# Fitting a nanobody to Hda, side chain by side chain

A surface that mixes exposed nonpolar side chains with acidic ones poses a double problem: a binder must cover the greasy parts while compensating any charges it takes out of water. The target here, the DnaA regulatory inactivator Hda from Alteromonadaceae, presented such a surface to a 117-residue nanobody. All structures and binding outcomes described here were computed, not measured.

Target sequence: MTSQLTIDFAVDKLRSFDNFFVEENEALVDALKRFVAKELCAPSDSLFYLHGSAGLGKSHLLEAVCQMGTELGLRCQYVPVASFINMQPEITFGMEAADILCIDDIGLVEKSQVWQEALFDLVNRVIEQGHKIIFSSQFSARESQLSLADLESRLEWGETWKIKELDDEQQIRLLQFRANCKGMSISNDVAQYIHHRLSRDIASIIECLDSLDAQSLAEQRKLTIPFIKTVMDW

Starting nanobody: QVQLVESGGGLVQPGGSLRLSCAASRSLSSFIMMGWYRQAPGKERESVASHWMGGLIGYADSVKGRFTISRDNAKNTVYLQMNSLKPEDTAVYYCTTFSRITRKESWGQGTQVTVSS

A model of the two together, with the target as the first chain:
């Protein structure tokens, strides 16, 4: 085994299945765990497609898959499309060597025929190696704007799951849950303030938390409305 | 804010070697990817090498077998060992990262590599 496992997870093991806001998504989490552990019986067993609105935790779940796979001794690779979309497609050569490859936000390639072809070829190489690949997107494969039909067909080949939307009360609980995972403390009243100020847009709420986390000092992890107003320029 | 500082560039003759370094202001475990890009005069910026959080390493075809990317987590530093350098390798070399936390890329200021006799 390589020594890569000793360094990759020391700081950010917070993105696990144990700290995901499960709520009504217990079946999805169970399906992902089974996907990581299962033996492959057919080529379609290699594929898993996850979709849902921004901010619901798609990236968290993909990283959790990688953490679980690594604990089981598998080679896992998490690859957000944003990290390579400005690279040459040949950068994908060799990614099929991962036992589990997680490609986050595949919708970003909708404007690039070259990348759609490269990802189709990558999927085929993963299948040929008997390895696993998970995709995520905001939309189902059928609803996507992908122009390459061969790629769209591959994305539909395995399991497809949608992360369930959250109502207002669940979004407030999500906000508090995510803040607590970052080591920040926010009261229900502060969480309601943030939720209302951002017009119930969960993606904006998550971005707000990231900004607050980046600006807060360790000794100032109890967040107040005046601090939030200052950081967000409200 | 991630700060990236490249060093190790310079003038070298064809066939020579250079080792580029990129020191990061944060632990390397906070990055999904660290890599090297280059841009020659009048050309588009192109990827050279990438080192991914899961241990995957990628190289451009033009440098395979000649360049090696590596990292030292204790020093928060990524290296690019460049051997058998050719005039075509002349470029400004940039270190880049993609943050696991912010989901944003960061770039260094670049270091000049010139391969000429």

Numbering runs sequentially along each chain, not by an antibody scheme. In the starting model, the nanobody's CDR2 lay against the target's Q77 to M87 stretch, while CDR3 reached target P80, D12 and E63. Each round edited the best nanobody so far, called the parent, and edits were kept only if the variant outranked it.

## Round 1

The edit was G to H at position 55 in CDR2, where the glycine grazed target Q77. The variant ranked lower. It could not be placed reliably on the target, so poor accommodation of the bulky ring was only a possible explanation.

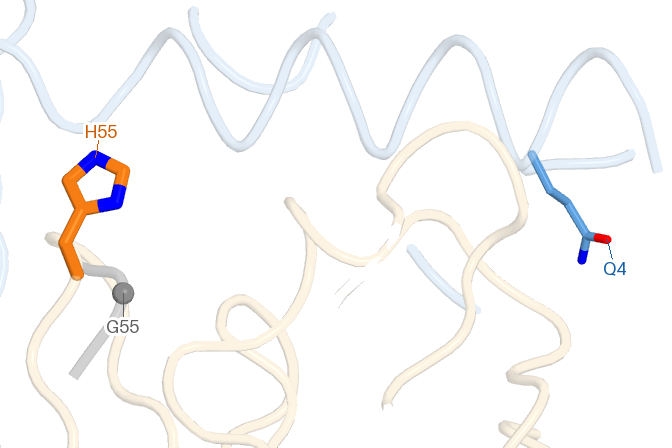
G to H at position 55 near target Q4, with the old residue gray, the new one orange and target residues blue. Each close-up shows one of several predicted models, with close polar atoms joined by dashes; the text goes by what most predictions agree on, which may be fewer bonds.

## Round 2

This round combined S to R at position 27, S to A at position 29 and G to S at position 55. Neither CDR1 serine had a lasting target contact, and G55 brushed target Q77.

The result was expected to be a much stronger binder and became the parent. R27 found no steady partner, while A29 and S55 only skimmed target V11 and Q77, respectively. These contacts did not explain the gain.

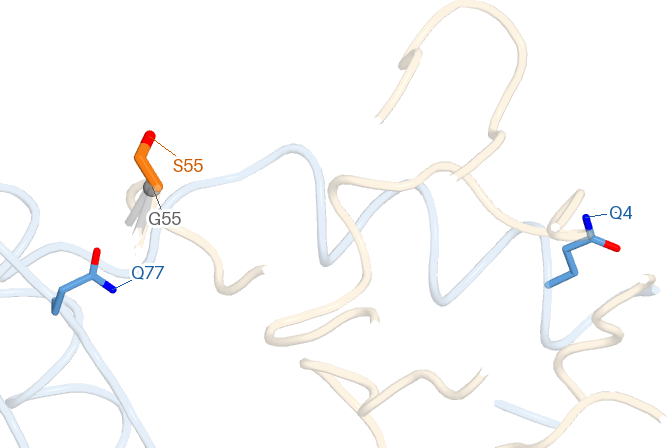
G to S at position 55, with target Q4 and Q77.

## Round 3

The edit R to T at position 26 replaced a CDR1 arginine that had no persistent contact with Hda. This design ranked below the parent. Threonine made no such contact either, leaving the loss unexplained.

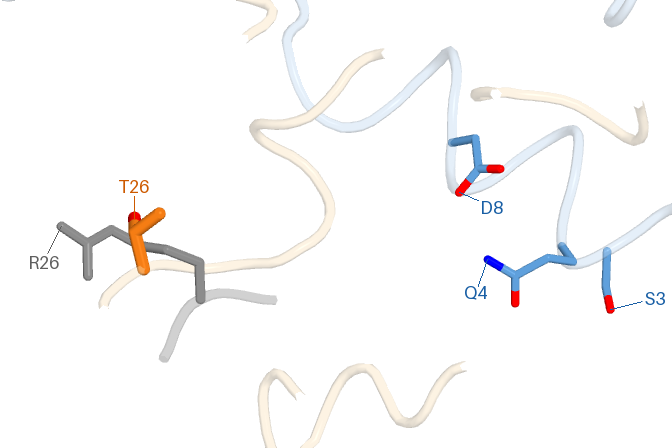
R to T at position 26, with target S3, Q4 and D8.

## Round 4

In CDR3, R to L at position 100 replaced an arginine that formed a salt bridge with target E63. A much weaker binder was predicted, with no dependable binding geometry. Leucine cannot pair with a carboxylate, so the missing charge was a likely cause.

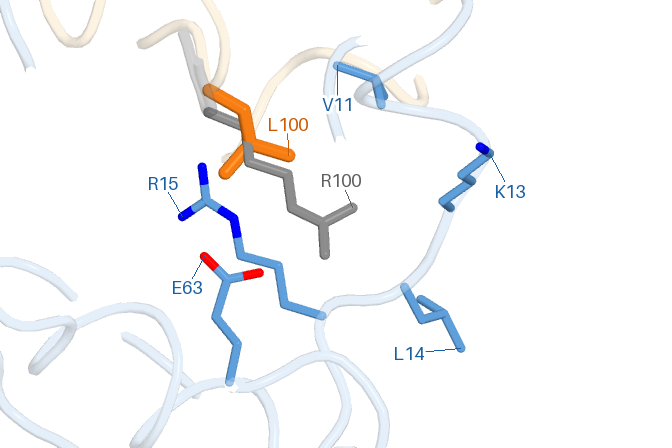
R to L at position 100, overlaid on the parent's pose, with target V11, R15 and E63.

## Round 5

CDR2 received W to F at position 52 and L to F at position 56. W52 had rested against target V79, F84, M87 and I91 and hydrogen-bonded to S83; L56 had touched target Q77 and M95.

The pair ranked higher and was carried forward. F52 retained target V79 and M87, while F56 spread across target Q77, F93, G94 and M95 and made a backbone hydrogen bond to Q77. Broader packing at 56 may have outweighed the contacts lost at 52, though neither edit was tested alone.

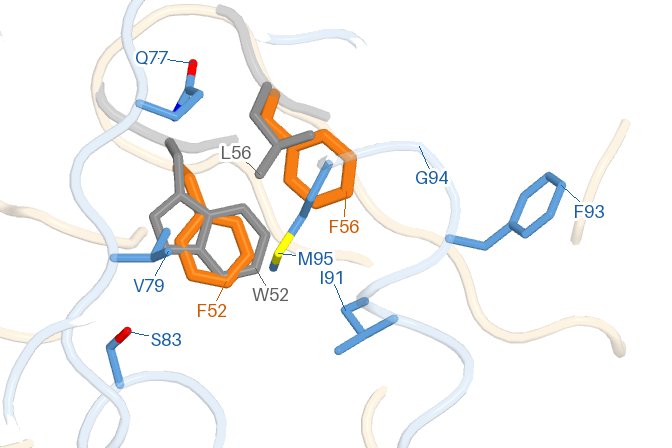
W to F at position 52 and L to F at position 56, with target Q77, V79, F93 and M95.

## Round 6

The edits were S to V at position 50, F to Q at position 56 and F to S at position 98. S50 in CDR2 had touched target M87, F56 the patch around target M95, and F98 in CDR3 target P80, A82 and S83.

The variant ranked far lower, and its placement was uncertain. Removing two aromatic rings probably cost nonpolar packing, but the valine could also have contributed.

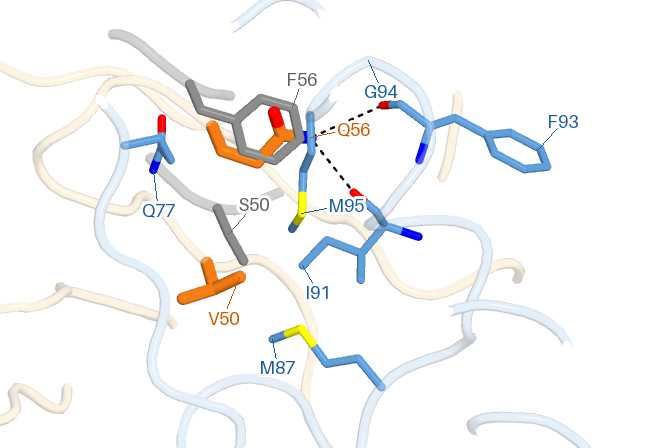
F to Q at position 56 and S to V at position 50, with target Q77, M87 and M95.

## Round 7

Here M to E at position 33 came with S to G at position 55 and F to Y at position 56. M33 in CDR1 had leaned on target M87, S55 had grazed target Q77, and F56 had covered target Q77 and F93 to M95.

Predicted binding was about unchanged, so the parent stayed. E33 still met target M87, and G55 still brushed target Q77. Y56 gave up packing against target F93 but hydrogen-bonded to the target backbone at I91 and F93. The edits could have been individually neutral or have offset one another.

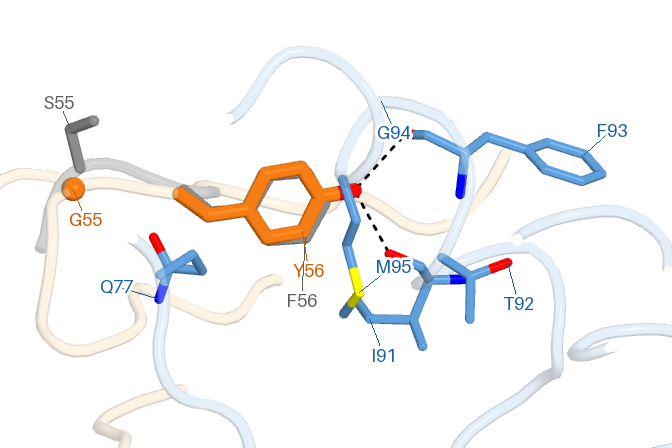
F to Y at position 56 and S to G at position 55, with target Q77, I91, F93 and M95.

## Round 8

A single edit, F to M at position 56, replaced the ring lying across target Q77, F93, G94 and M95. The design was expected to be a weaker binder. Methionine kept only target M95, and the backbone hydrogen bond disappeared. A flat, rigid ring seemed to cover this patch better than a flexible nonpolar chain.

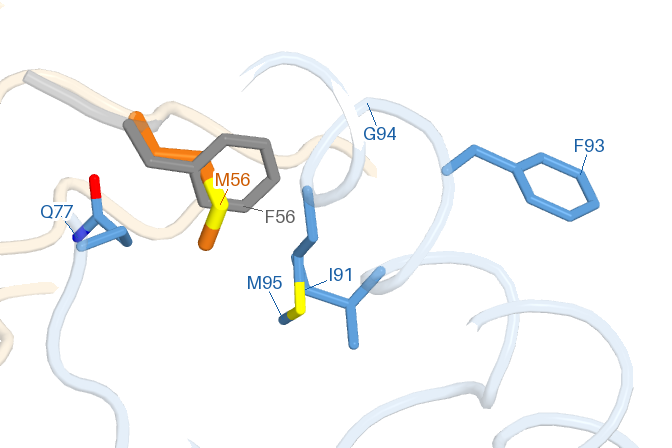
F to M at position 56, with target Q77, F93, G94 and M95.

## Round 9

This variant carried S to N at position 55, Y to I at position 59 and R to Y at position 100. The two CDR2 residues had lightly touched target Q77 and I91, respectively; R100 had contacted target D12 and paired with E63.

It ranked far below the parent and gave no trustworthy model of the complex. Losing the positive charge was a plausible cause, as in round 4, although the other edits could not be excluded.

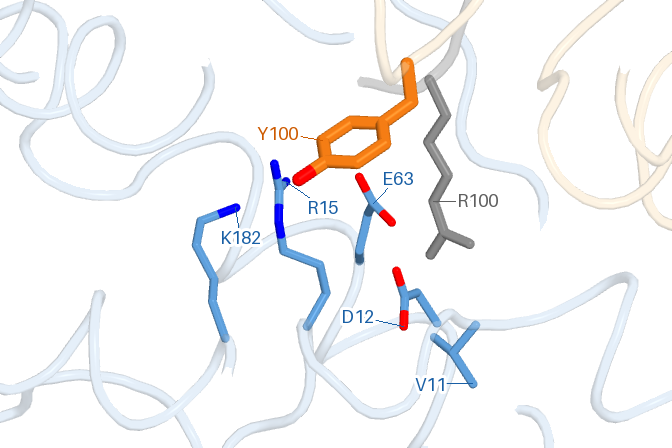
R to Y at position 100, overlaid on the parent's pose, with target D12, R15 and E63.

## Round 10

The edits F to L at position 56 and G to T at position 58 changed the ring on the target's M95 patch and a CDR2 glycine that skimmed target I91.

A far lower ranking followed. L56 reached only target M95, and the nanobody shifted, taking its S47 and S50 off target M87. The reduced packing echoed round 8, but added bulk at 58 may also have mattered.

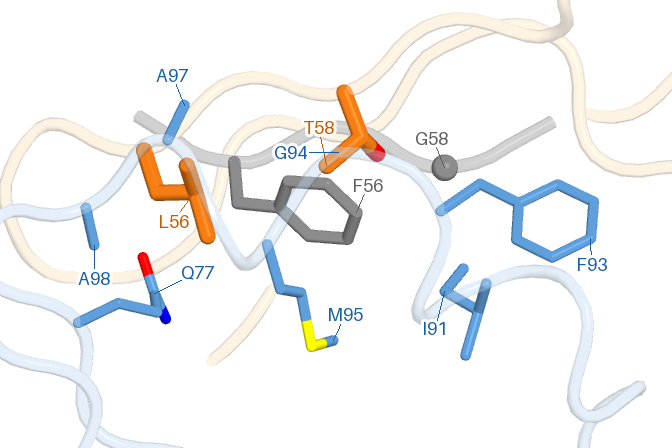
F to L at position 56 and G to T at position 58, with target Q77, I91 and M95.

## Round 11

This round paired R to Y at position 27 with S to R at position 50. R27 had made marginal contact with target D8, and S50 had sat against target M87.

The variant was expected to bind much more weakly. Y27 had no steady partner; R50 kept target M87 and hydrogen-bonded to the backbone of target S83. The nanobody moved, bringing its I101 onto target D210, but M33 and F52 lost target M87 and F56 lost target F93. The long arginine may have displaced packing worth more than the new contacts.

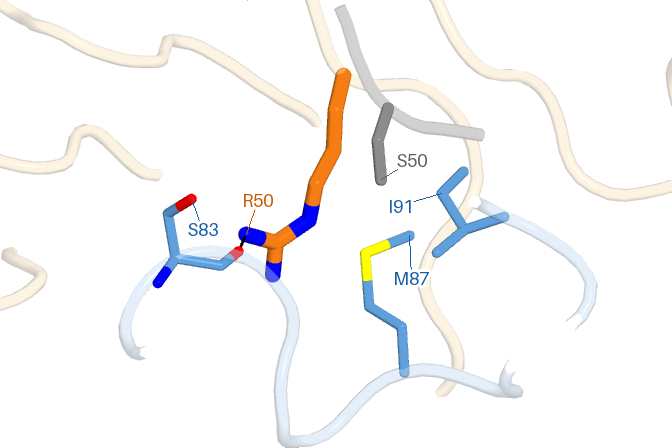
S to R at position 50, with target S83, M87 and I91.

## Round 12

CDR3 received F to N at position 98 and E to A at position 105. F98 had covered target P80, A82 and S83, whereas E105 only just reached target N86.

The design ranked much lower, with no reliable placement. Loss of the ring was the likelier cause, since a small polar amide is a poor cover for proline and alanine.

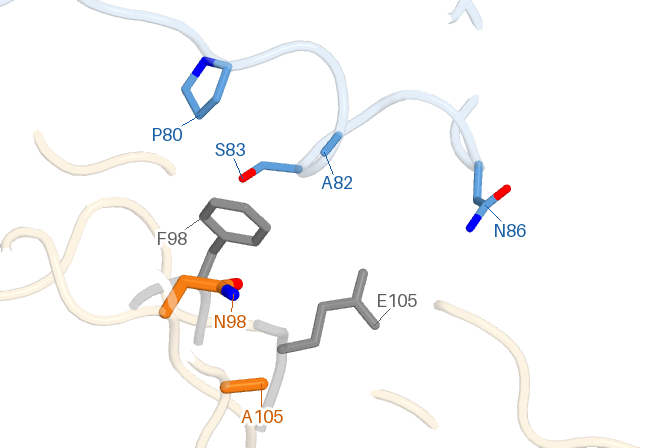
F to N at position 98 and E to A at position 105, with target P80, A82, S83 and N86.

## Round 13

Within CDR2, the edits were F to L at position 52, S to T at position 55 and G to P at position 58. F52 had pressed on target V79 and M87; the others had brushed target Q77 and I91.

Predicted binding was far weaker, and the new contacts could not be assigned. Proline may have constrained the backbone unfavorably, or leucine may have filled the ring's space poorly.

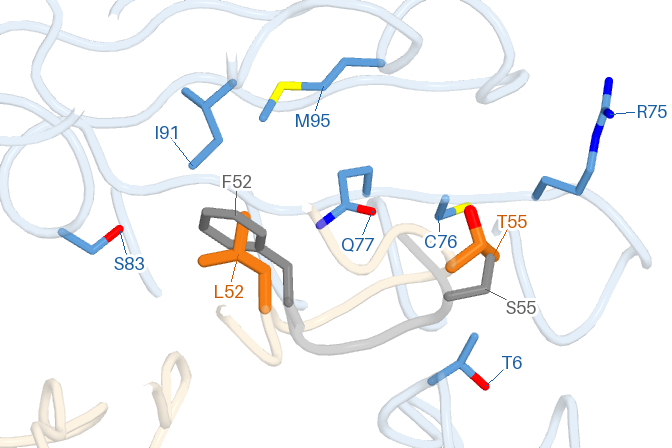
F to L at position 52 and S to T at position 55, with target Q77, S83 and I91.

## Round 14

Next came A to S at position 29 and F to K at position 98. A29 had no stable contact in this parent, while F98 lay over target P80, A82 and S83.

The variant ranked far lower and had no well-defined position on Hda. As in rounds 6 and 12, a polar replacement for F98 accompanied a large loss, suggesting a need for nonpolar cover there.

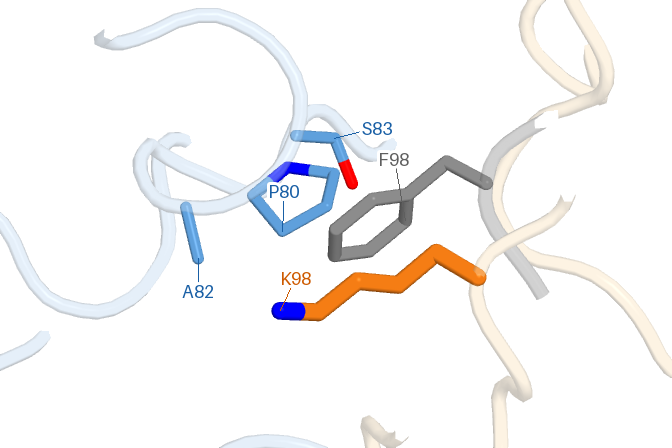
F to K at position 98, with target P80, A82 and S83.

## Round 15

The edits were A to G at position 29 and R to K at position 100. Only the arginine had steady partners, target D12 and E63.

This design was expected to be a weaker binder. G29 remained unengaged, and K100 kept the salt bridge to target E63 but lost D12. Retaining the charge apparently softened the loss seen in rounds 4 and 9. Arginine's broader head group may have bridged both acids better, though glycine could also have loosened CDR1.

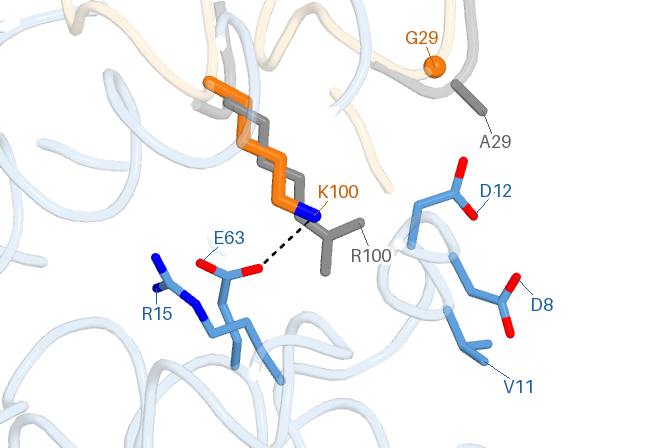
R to K at position 100 and A to G at position 29, with target V11, D12 and E63.

## Round 16

The edit S to G at position 55 restored the starting residue where serine had grazed target Q77. The variant ranked higher and became the parent.

Glycine made the same light contact, so the gain may have come from backbone freedom. This suggested that round 2 owed its improvement to one or both CDR1 edits, and that the other edits in round 7 had together offset glycine's benefit.

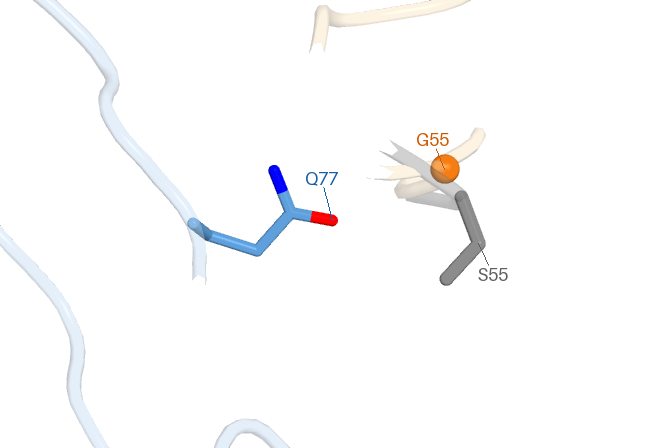
S to G at position 55, with target Q77.

## The resulting design

The best design came from round 16 and ranked far above the start. It carried S to R at position 27, S to A at position 29, W to F at position 52 and L to F at position 56.

Final nanobody: QVQLVESGGGLVQPGGSLRLSCAASRRLASFIMMGWYRQAPGKERESVASHFMGGFIGYADSVKGRFTISRDNAKNTVYLQMNSLKPEDTAVYYCTTFSRITRKESWGQGTQVTVSS

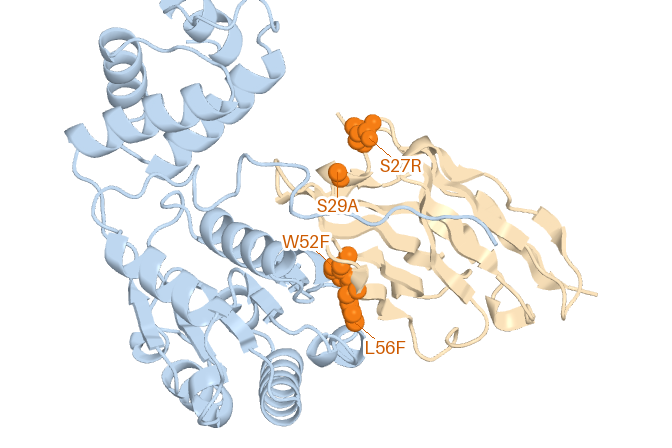
The final complex, with Hda pale blue, the nanobody pale orange and side chains that differ from the start as orange spheres.

## What this target wanted

The predictions favored aromatic cover from the binder: F52 on target V79, F84 and M87; F56 on target Q77, G94 and M95; and F98, though never edited alone, on target P80, A82 and S83. Binder M33, S47 and S50 surrounded target M87, while M53 and F56 made backbone hydrogen bonds to target Q77. On the acidic side, binder R100 paired with target D12 and E63, and the unedited R103 with target D104.

The predictions also favored glycine at binder position 55 and arginine at 26, despite their sparse contacts. They disfavored uncharged residues at 100 and aliphatic ones at 56. On the less certain evidence of combined edits, they also argued against polar residues at 98, larger residues at 50 and replacing the glycine at 58.